The starting design is a nanobody (VHH) directed at a DUF4926 domain-containing protein. Its CDR3 lies along a target strand and against a helix, while CDR1 and CDR2 cover a neighbouring hydrophobic patch. All structures and binding effects described here are computed, not measured in a laboratory.

Target sequence: MDERFLVELTYKGEVLKYDAEVRNYGYVQKVAVDIDGLLVQFEPDEEGCYRALISPEQVNSKDNKLEIGLLQAIAQKLESLQP

Starting design: QVQLVESGGGLVQPGGSLRLSCAASGFTLSPDNVQLMGWFRQAPGQGLEAVAAILIAGDSTYYADSVKGRFTISRDNSKNTLYLQMNSLRAEDTAVYYCAATLYGVVLYPSFFDYWGQGTLVTVSS

This is the structural model for those sequences.
Amino acid sequence: MDERFLVELTYKGEVLKYDAEVRNYGYVQKVAVDIDGLLVQFEPDEEGCYRALISPEQVNSKDNKLEIGLLQAIAQKLESLQP
Amino acid sequence: QVQLVESGGGLVQPGGSLRLSCAASGFTLSPDNVQLMGWFRQAPGQGLEAVAAILIAGDSTYYADSVKGRFTISRDNSKNTLYLQMNSLRAEDTAVYYCAATLYGVVLYPSFFDYWGQGTLVTVSS
């Protein structure tokens, strides 16, 4: 069963809250984070460090406001939530 | 065979400027081959620090707070080269600077970068 939770973090002095869901895909778990309507998958390595998976189309979208720093901050928050 | 080769390091006085270059070979700078490129640095006795990064598919950039406003990352895809313009250099900018690329994923952890240059030394001293 996929688990839903809230990712809350401070970024550039603002408290941000994003809905997230753990998605099971066979032998791999990923975390889907809804960043203001843009669903970004985060994939852990065996050490529990996350990377954001985004497509070139998502990066080039006029409506997308993804920042490398924001993605990194979300990844760091996800890592802090792991045992 | 993929290679990243840095150049442009050297000795410079505080307040000076340097421009680092990272020539890529064995692949083209396109979203099909590489998603994120960046510069890391390692000061003596310290770990690697992400300095600046750029998404290849777009204009999005990242700068560490310690260099924001002084350093500018850019690229020239026709020359297959990444640049770091360093202005208003300070003694604490002294480090070996590394160019790095990851084919997959957007994150600033060194362990996720697939390709690394050998580094170029920047020394900022009177």
């Amino acid at each position: 069963m996929d688990e839903r939770f809230l990712v809350e973090l401070t970024y550039k002095g603002e408290v941000l809250k994003y809905d997230a869901e753990v998605r099971n895909y066979g032998y791999v778990q990923k975390v889907a984070v809804d960043i203001d309507g843009l669903l970004v998958q985060f994939e852990p390595d065996e050490e529990g460090c996350y990377r954001a998976l985004i497509s070139p189309e998502q990066v080039n979208s006029k409506d997308n406001k993804l920042e490398i720093g924001l993605l990194q901050a979300i990844a760091q928050k996800l890592e802090s939530l792991q045992p | 065979q993929v290679q990243l080769v840095e150049s442009g390091g050297g000795l410079v006085q505080p307040g000076g400027s340097l421009r680092l270059s990272c020539a890529a070979s064995g692949f083209t700078l396109s979203p099909d081959n590489v998603q994120l490129m960046g510069w890391f640095r390692q000061a003596p006795g310290q770990g690697l620090e992400a300095v600046a990064a750029i998404l290849i598919a777009g204009d999005s950039t990242y700068y560490a707070d310690s260099v924001k406003g002084r350093f500018t990352i850019s690229r020239d895809n026709s020359k297959n080269t990444l640049y770091l313009q360093m202005n208003s250099l300070r003694a604490e900018d002294t480090a070996v600077y590394y160019c790095a690329a990851t084919l997959y994923g957007v994150v600033l952890y060194p362990s996720f970068f697939d390709y690394w240059g050998q580094g170029t030394l920047v020394t900022v001293s009177s």

Residues are numbered sequentially along each chain, not by an antibody scheme. In CDR3, binder V106 pairs its backbone with target A52 and rests against target I54, I68 and L71. Binder L36, L55, Y62 and L108 also gather around target I68. On the more polar side of the site, binder Y104, V107 and F112 meet target R51, and binder Y109 hydrogen-bonds to target E79.

## Mutant 1: A57G and Y104E

Q: What is the predicted binding outcome of A57G with Y104E?

A: No meaningful shift, so the starting design stays. In CDR2, A57 touches target P56 and V59 and makes a backbone hydrogen bond to N60, whereas glycine only grazes V59 and N60. In CDR3, E104 keeps the backbone hydrogen bond to target R51 but lacks tyrosine's packing against R51 and L53. Binder Y62 also loses contact with target G69. These contacts appear dispensable here.

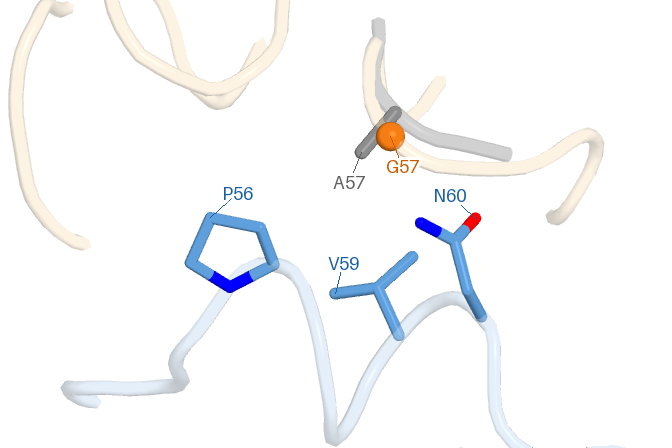
A57G beside target P56, V59 and N60, with the old side chain gray, the new residue orange and the target residues blue. Dashes in these pictures mark polar contacts in a single prediction; the description keeps to bonds found in a majority of the models.

## Mutant 2: V106T

Q: Imagine a binder that differs from the best design so far only by V106T. How would its affinity compare?

A: Predicted affinity is far lower. Threonine is close to valine in shape, but brings a hydroxyl to the spot facing target I54, I68 and L71. The mutant cannot be placed reliably, so the cost of burying a polar group is a likely explanation only.

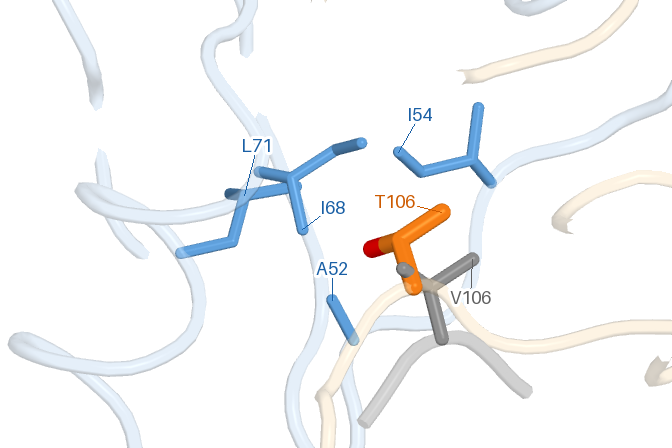
V106T with target A52, I54, I68 and L71.

## Mutant 3: V106W and Y109H

Q: Which direction does predicted binding move with V106W and Y109H?

A: Downward. The new contacts of these CDR3 residues are uncertain. Tryptophan may be too large for valine's hydrophobic niche, and histidine may not reach target E79 as tyrosine does. Either or both could be responsible.

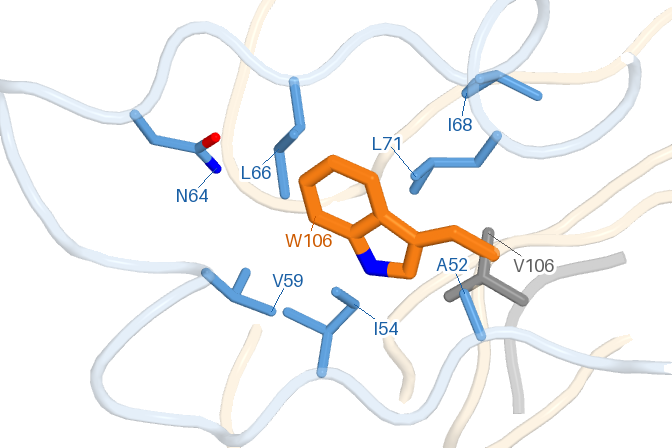
V106W among target residues including A52, I54, I68 and L71.

## Mutant 4: L36I and Y62N

Q: True or false: with L36I and Y62N, the binder is predicted to bind less well than the best design so far.

A: True, modelled binding weakens. L36 in CDR1 and Y62 in CDR2 both lean on target I68, and Y62 also covers G69. No dependable complex emerges, but moving leucine's branch point and trading an aromatic ring for a small amide could loosen that cover.

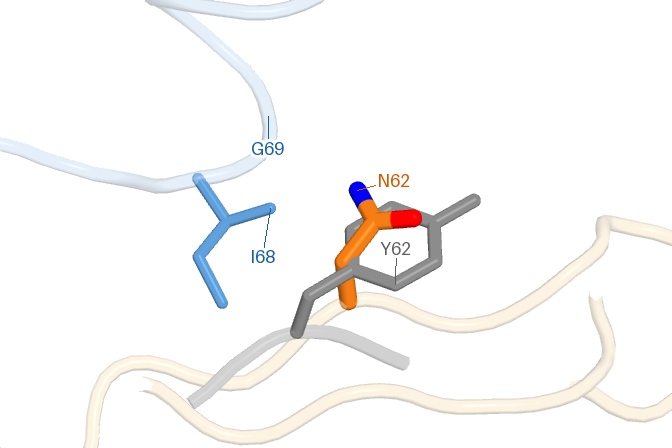
Y62N next to target I68 and G69.

## Mutant 5: P31L and G105P

Q: What binding outcome is expected from P31L with G105P?

A: A large predicted reduction. P31 in CDR1 touches target P56, while G105 in CDR3 skims target R51, A52 and L53. The mutant's placement is unclear. Proline might distort the backbone between positions 104 and 106, which both hydrogen-bond to the target, but P31L could contribute too.

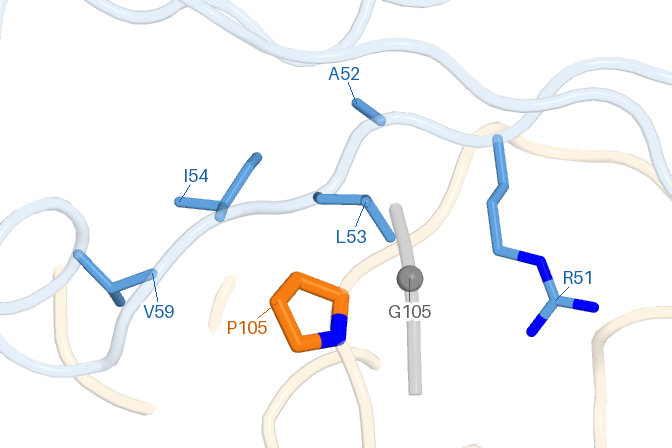
G105P alongside target R51, A52, L53, I54 and V59.

## Mutant 6: A57G

Q: Suppose A57G is the only change to the best design so far. How would affinity compare?

A: Computed affinity is roughly unchanged, and alanine is retained. As in mutant 1, packing against target P56 and V59 and the hydrogen bond to N60 give way to glancing contact. This suggests the alanine methyl contributes little.

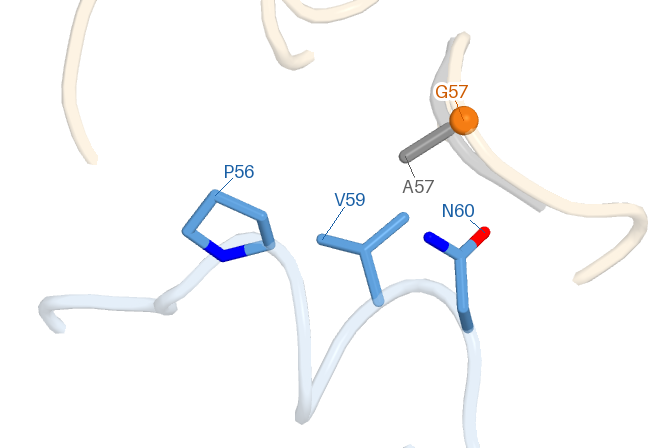
A57G near target P56, V59 and N60.

## Mutant 7: A53Y

Q: Which way does modelled binding move with A53Y?

A: Sharply downward. A53 in CDR2 only brushes target I68, so lost contacts do not explain the drop. Tyrosine may crowd the binder residues around that patch, though there is no trustworthy structure to confirm it.

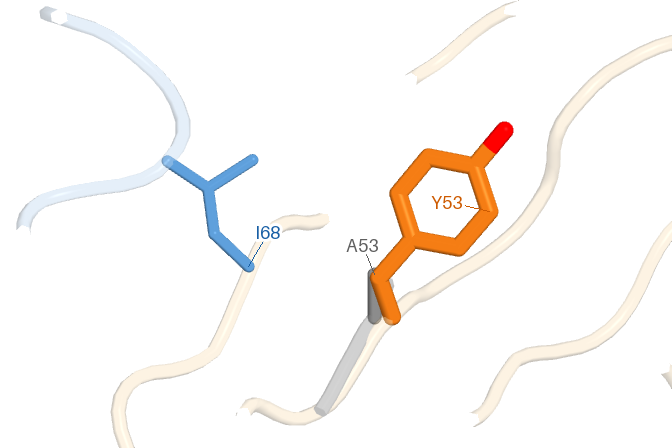
A53Y and target I68.

## Mutant 8: G58Y and L108N

Q: True or false: G58Y with L108N leaves predicted binding weaker than in the best design so far.

A: True, and by a wide margin. G58 in CDR2 sits just within reach of target V59 and N60, where tyrosine may not fit. L108 in CDR3 lies against target I68 and Q72, and asparagine would offer them less hydrophobic surface. With the binding mode unresolved, neither substitution can be singled out.

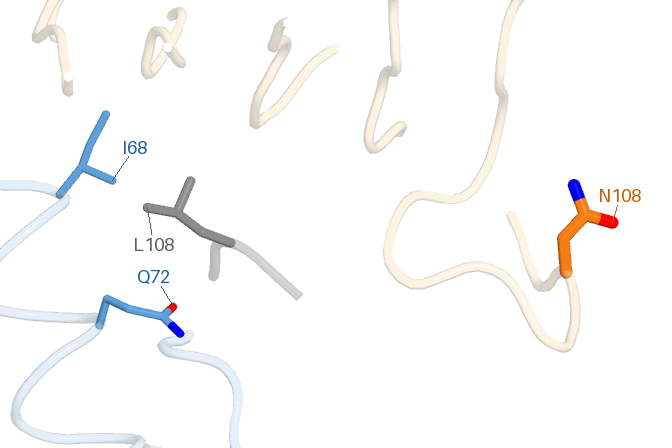
L108N overlaid on the earlier design's pose, with target I68 and Q72.

## Mutant 9: L36F and L55F

Q: What is the computed binding outcome of L36F with L55F?

A: A large reduction. Both leucines contact target I68, and L55 in CDR2 also meets V59. Where the phenylalanines settle is uncertain. Since they remain hydrophobic, bulk or shape is the more likely problem.

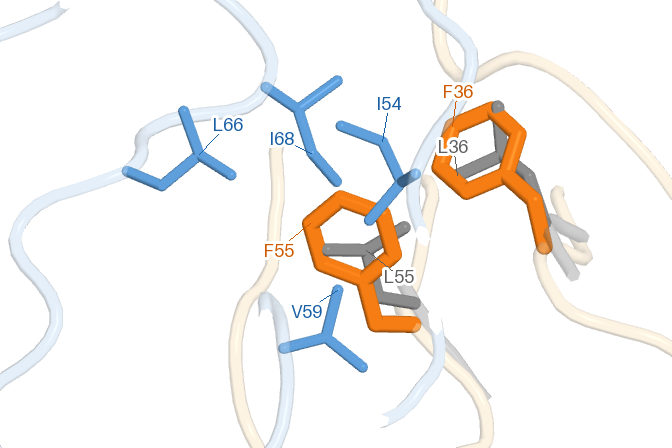
L55F and L36F with target I54, V59, L66 and I68.

## Mutant 10: Y104V

Q: Picture the best design so far with just Y104V changed. How would its affinity compare?

A: Predicted affinity is comparable, and the substitution is not kept. Valine gives up the ring's contacts with target R51 and L53 but preserves the backbone hydrogen bond to R51. Together with mutant 1, this suggests that position 104 does not need an aromatic side chain.

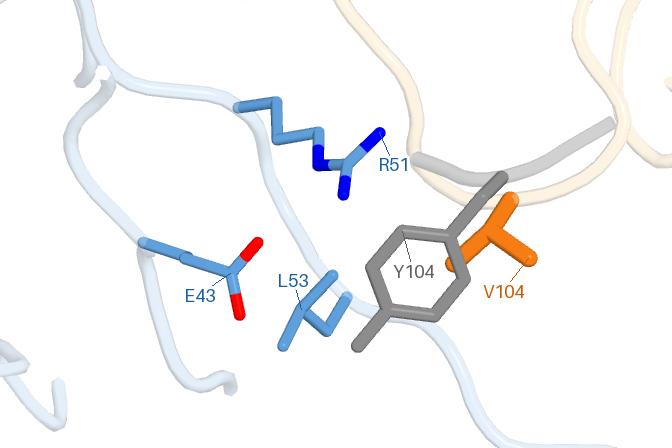
Y104V near target E43, R51 and L53.

## Mutant 11: Y109F

Q: In which direction does Y109F move predicted binding?

A: Downward. Y109 lies against target C49, Q72, Q76 and E79 and hydrogen-bonds to E79. Phenylalanine lacks only the hydroxyl, which points to that bond as important, although the mutant's own contacts cannot be assigned.

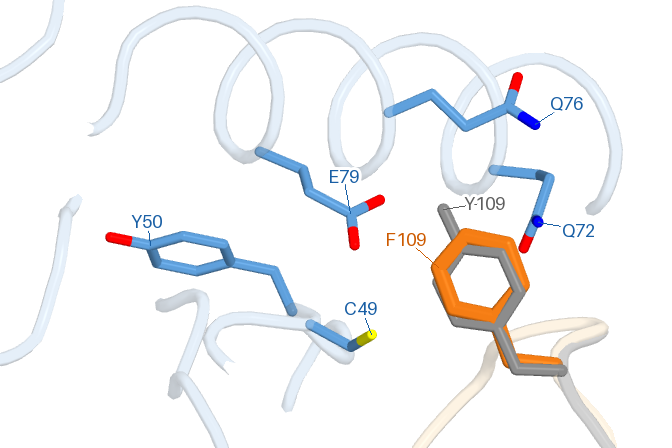
Y109F with target C49, Y50, Q72, Q76 and E79.

## Mutant 12: Y104E and F112W

Q: True or false: with Y104E and F112W, the binder is predicted to bind less well than the best design so far.

A: False; predicted binding is far better, and both substitutions are carried forward. In CDR3, F112 contacts target D45, C49, Y50 and R51. Tryptophan leaves Y50, extends to E43 and P44, and hydrogen-bonds to the C49 backbone, which a phenyl ring cannot do. E104 keeps its backbone bond and forms a salt bridge with target R51. Nearby, binder S111 gains a hydrogen bond to target D45, and binder Y109 shifts its packing from target E79 to Y50.

Because Y104E brings no gain in mutant 1, tryptophan is plausibly the larger contributor, but it is not tested alone and the two may cooperate.

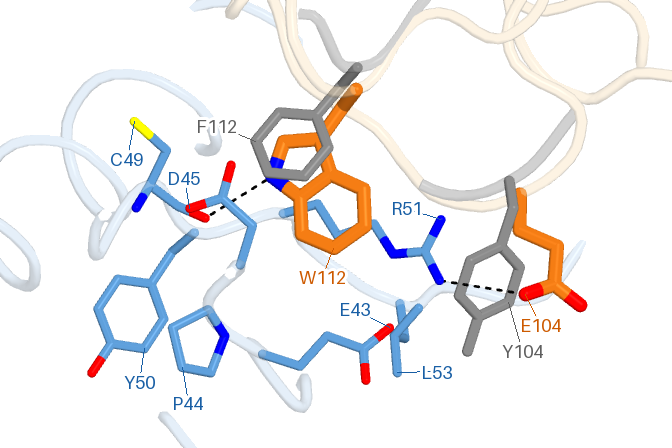
F112W and Y104E with target E43, P44, D45, C49, Y50, R51 and L53.

## Mutant 13: S111R

Q: What is the predicted binding outcome of S111R?

A: A large reduction. This CDR3 serine hydrogen-bonds to target D45. Arginine instead forms salt bridges with D45 and E47 and lies against E47 and C49, while binder Y109 moves its packing from target Y50 back to E79. These attractive-looking contacts do not explain the loss. Confining and desolvating a long charged side chain may cost more than it returns.

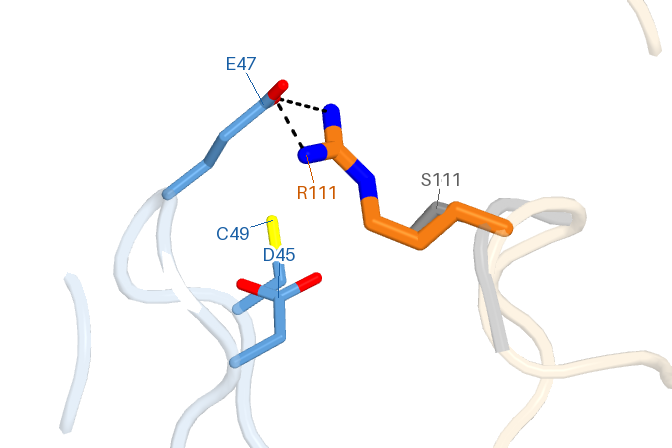
S111R beside target D45, E47 and C49.

## Mutant 14: P31S

Q: Imagine adding only P31S to the best design so far. How would affinity compare?

A: Expected affinity is lower. In this background, neither proline nor serine holds a steady contact with the target. Elsewhere, binder W112 picks up target Y50 and binder Y109 loses target Q72. The effect seems indirect, perhaps because proline stiffens CDR1.

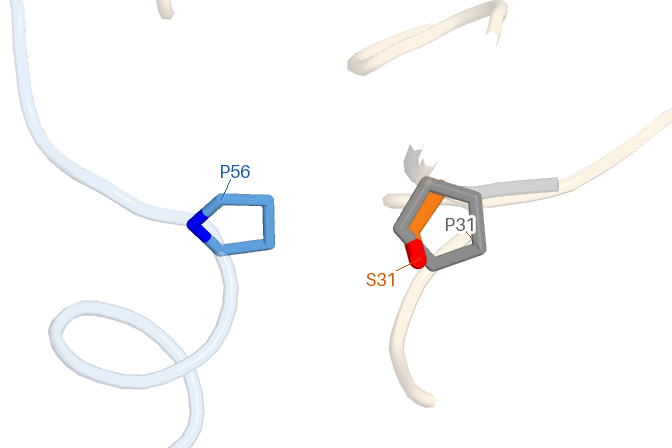
P31S and target P56.

## Mutant 15: Y62W and W112M

Q: Which way does computed binding move with Y62W and W112M?

A: Steeply downward. W62 keeps target I68 but loses G69. M112 touches target Y50 but gives up E43, P44 and the hydrogen bond to C49. The binder's E104 salt bridge and S111 hydrogen bond also vanish, and Y109 trades packing on target Y50 for E79. This reversal of mutant 12's gains suggests that W112 organizes its neighbours, though Y62W may share the blame.

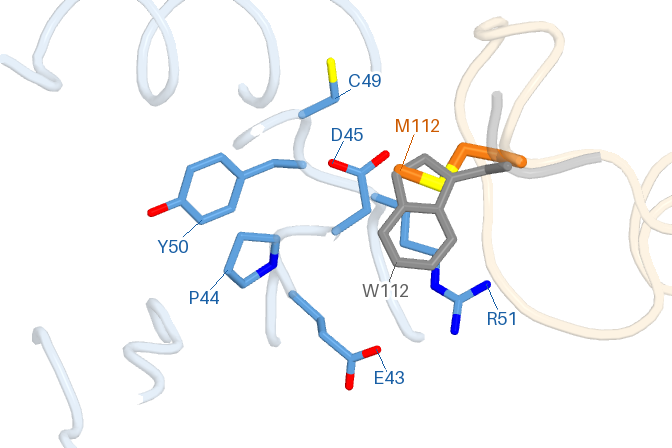
W112M with target E43, P44, D45, C49, Y50 and R51.

## Mutant 16: V107S

Q: True or false: V107S leaves predicted binding weaker than in the best design so far.

A: False; modelled binding is far stronger, and the substitution is kept. Valine at this CDR3 position simply rests against target R51. Serine preserves that contact and adds a hydrogen bond to the backbone of target Y50, while binder Y109 regains its packing against target E79. A small hydroxyl side chain appears well suited to the polar backbone of this strand.

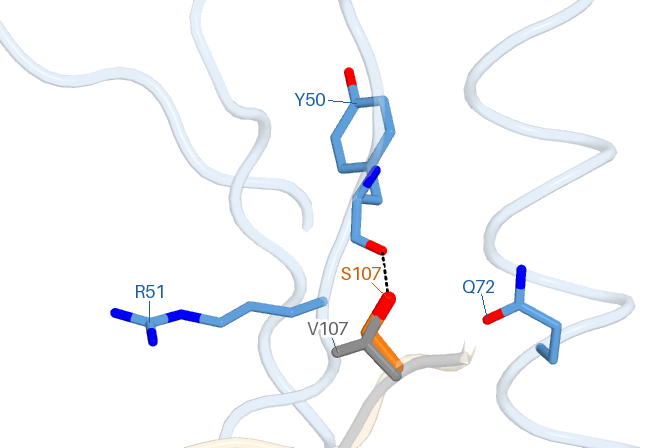
V107S with target Y50, R51 and Q72.

## What this target wants

The best design overall is mutant 16, which carries Y104E, V107S and F112W. It is predicted to bind far better than the start, and its interface is modelled with confidence.

Final design: QVQLVESGGGLVQPGGSLRLSCAASGFTLSPDNVQLMGWFRQAPGQGLEAVAAILIAGDSTYYADSVKGRFTISRDNSKNTLYLQMNSLRAEDTAVYYCAATLEGVSLYPSWFDYWGQGTLVTVSS

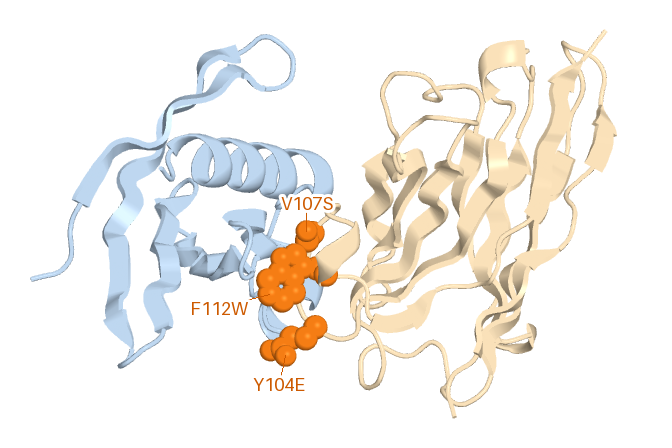
The whole final complex, with the target pale blue, the binder pale orange and the side chains that differ from the start as orange spheres.

Around target I68, the predictions favor a closely fitted hydrophobic surface made of binder L36, L55, Y62, V106 and L108, with a small A53 beside it. The backbones of binder positions 104, 106 and 108 hydrogen-bond to target R51, A52 and Q72, respectively.

On the polar side, they favor well-placed hydrogen bonds from the binder: S107 to the target Y50 backbone, Y109 to E79, S111 to D45, and the broad W112 ring to the C49 backbone. Binder position 57 accepts alanine or glycine, and position 104 accepts tyrosine, valine or glutamate. The E104 salt bridge does not persist in the final model.

The predictions argue against a polar side chain at binder position 106, a bulky one at 53, arginine at 111, and losing either P31 or the Y109 hydroxyl. Less certainly, since the evidence comes from paired substitutions, they also discourage proline at 105 and enlarging the leucines that cover target I68.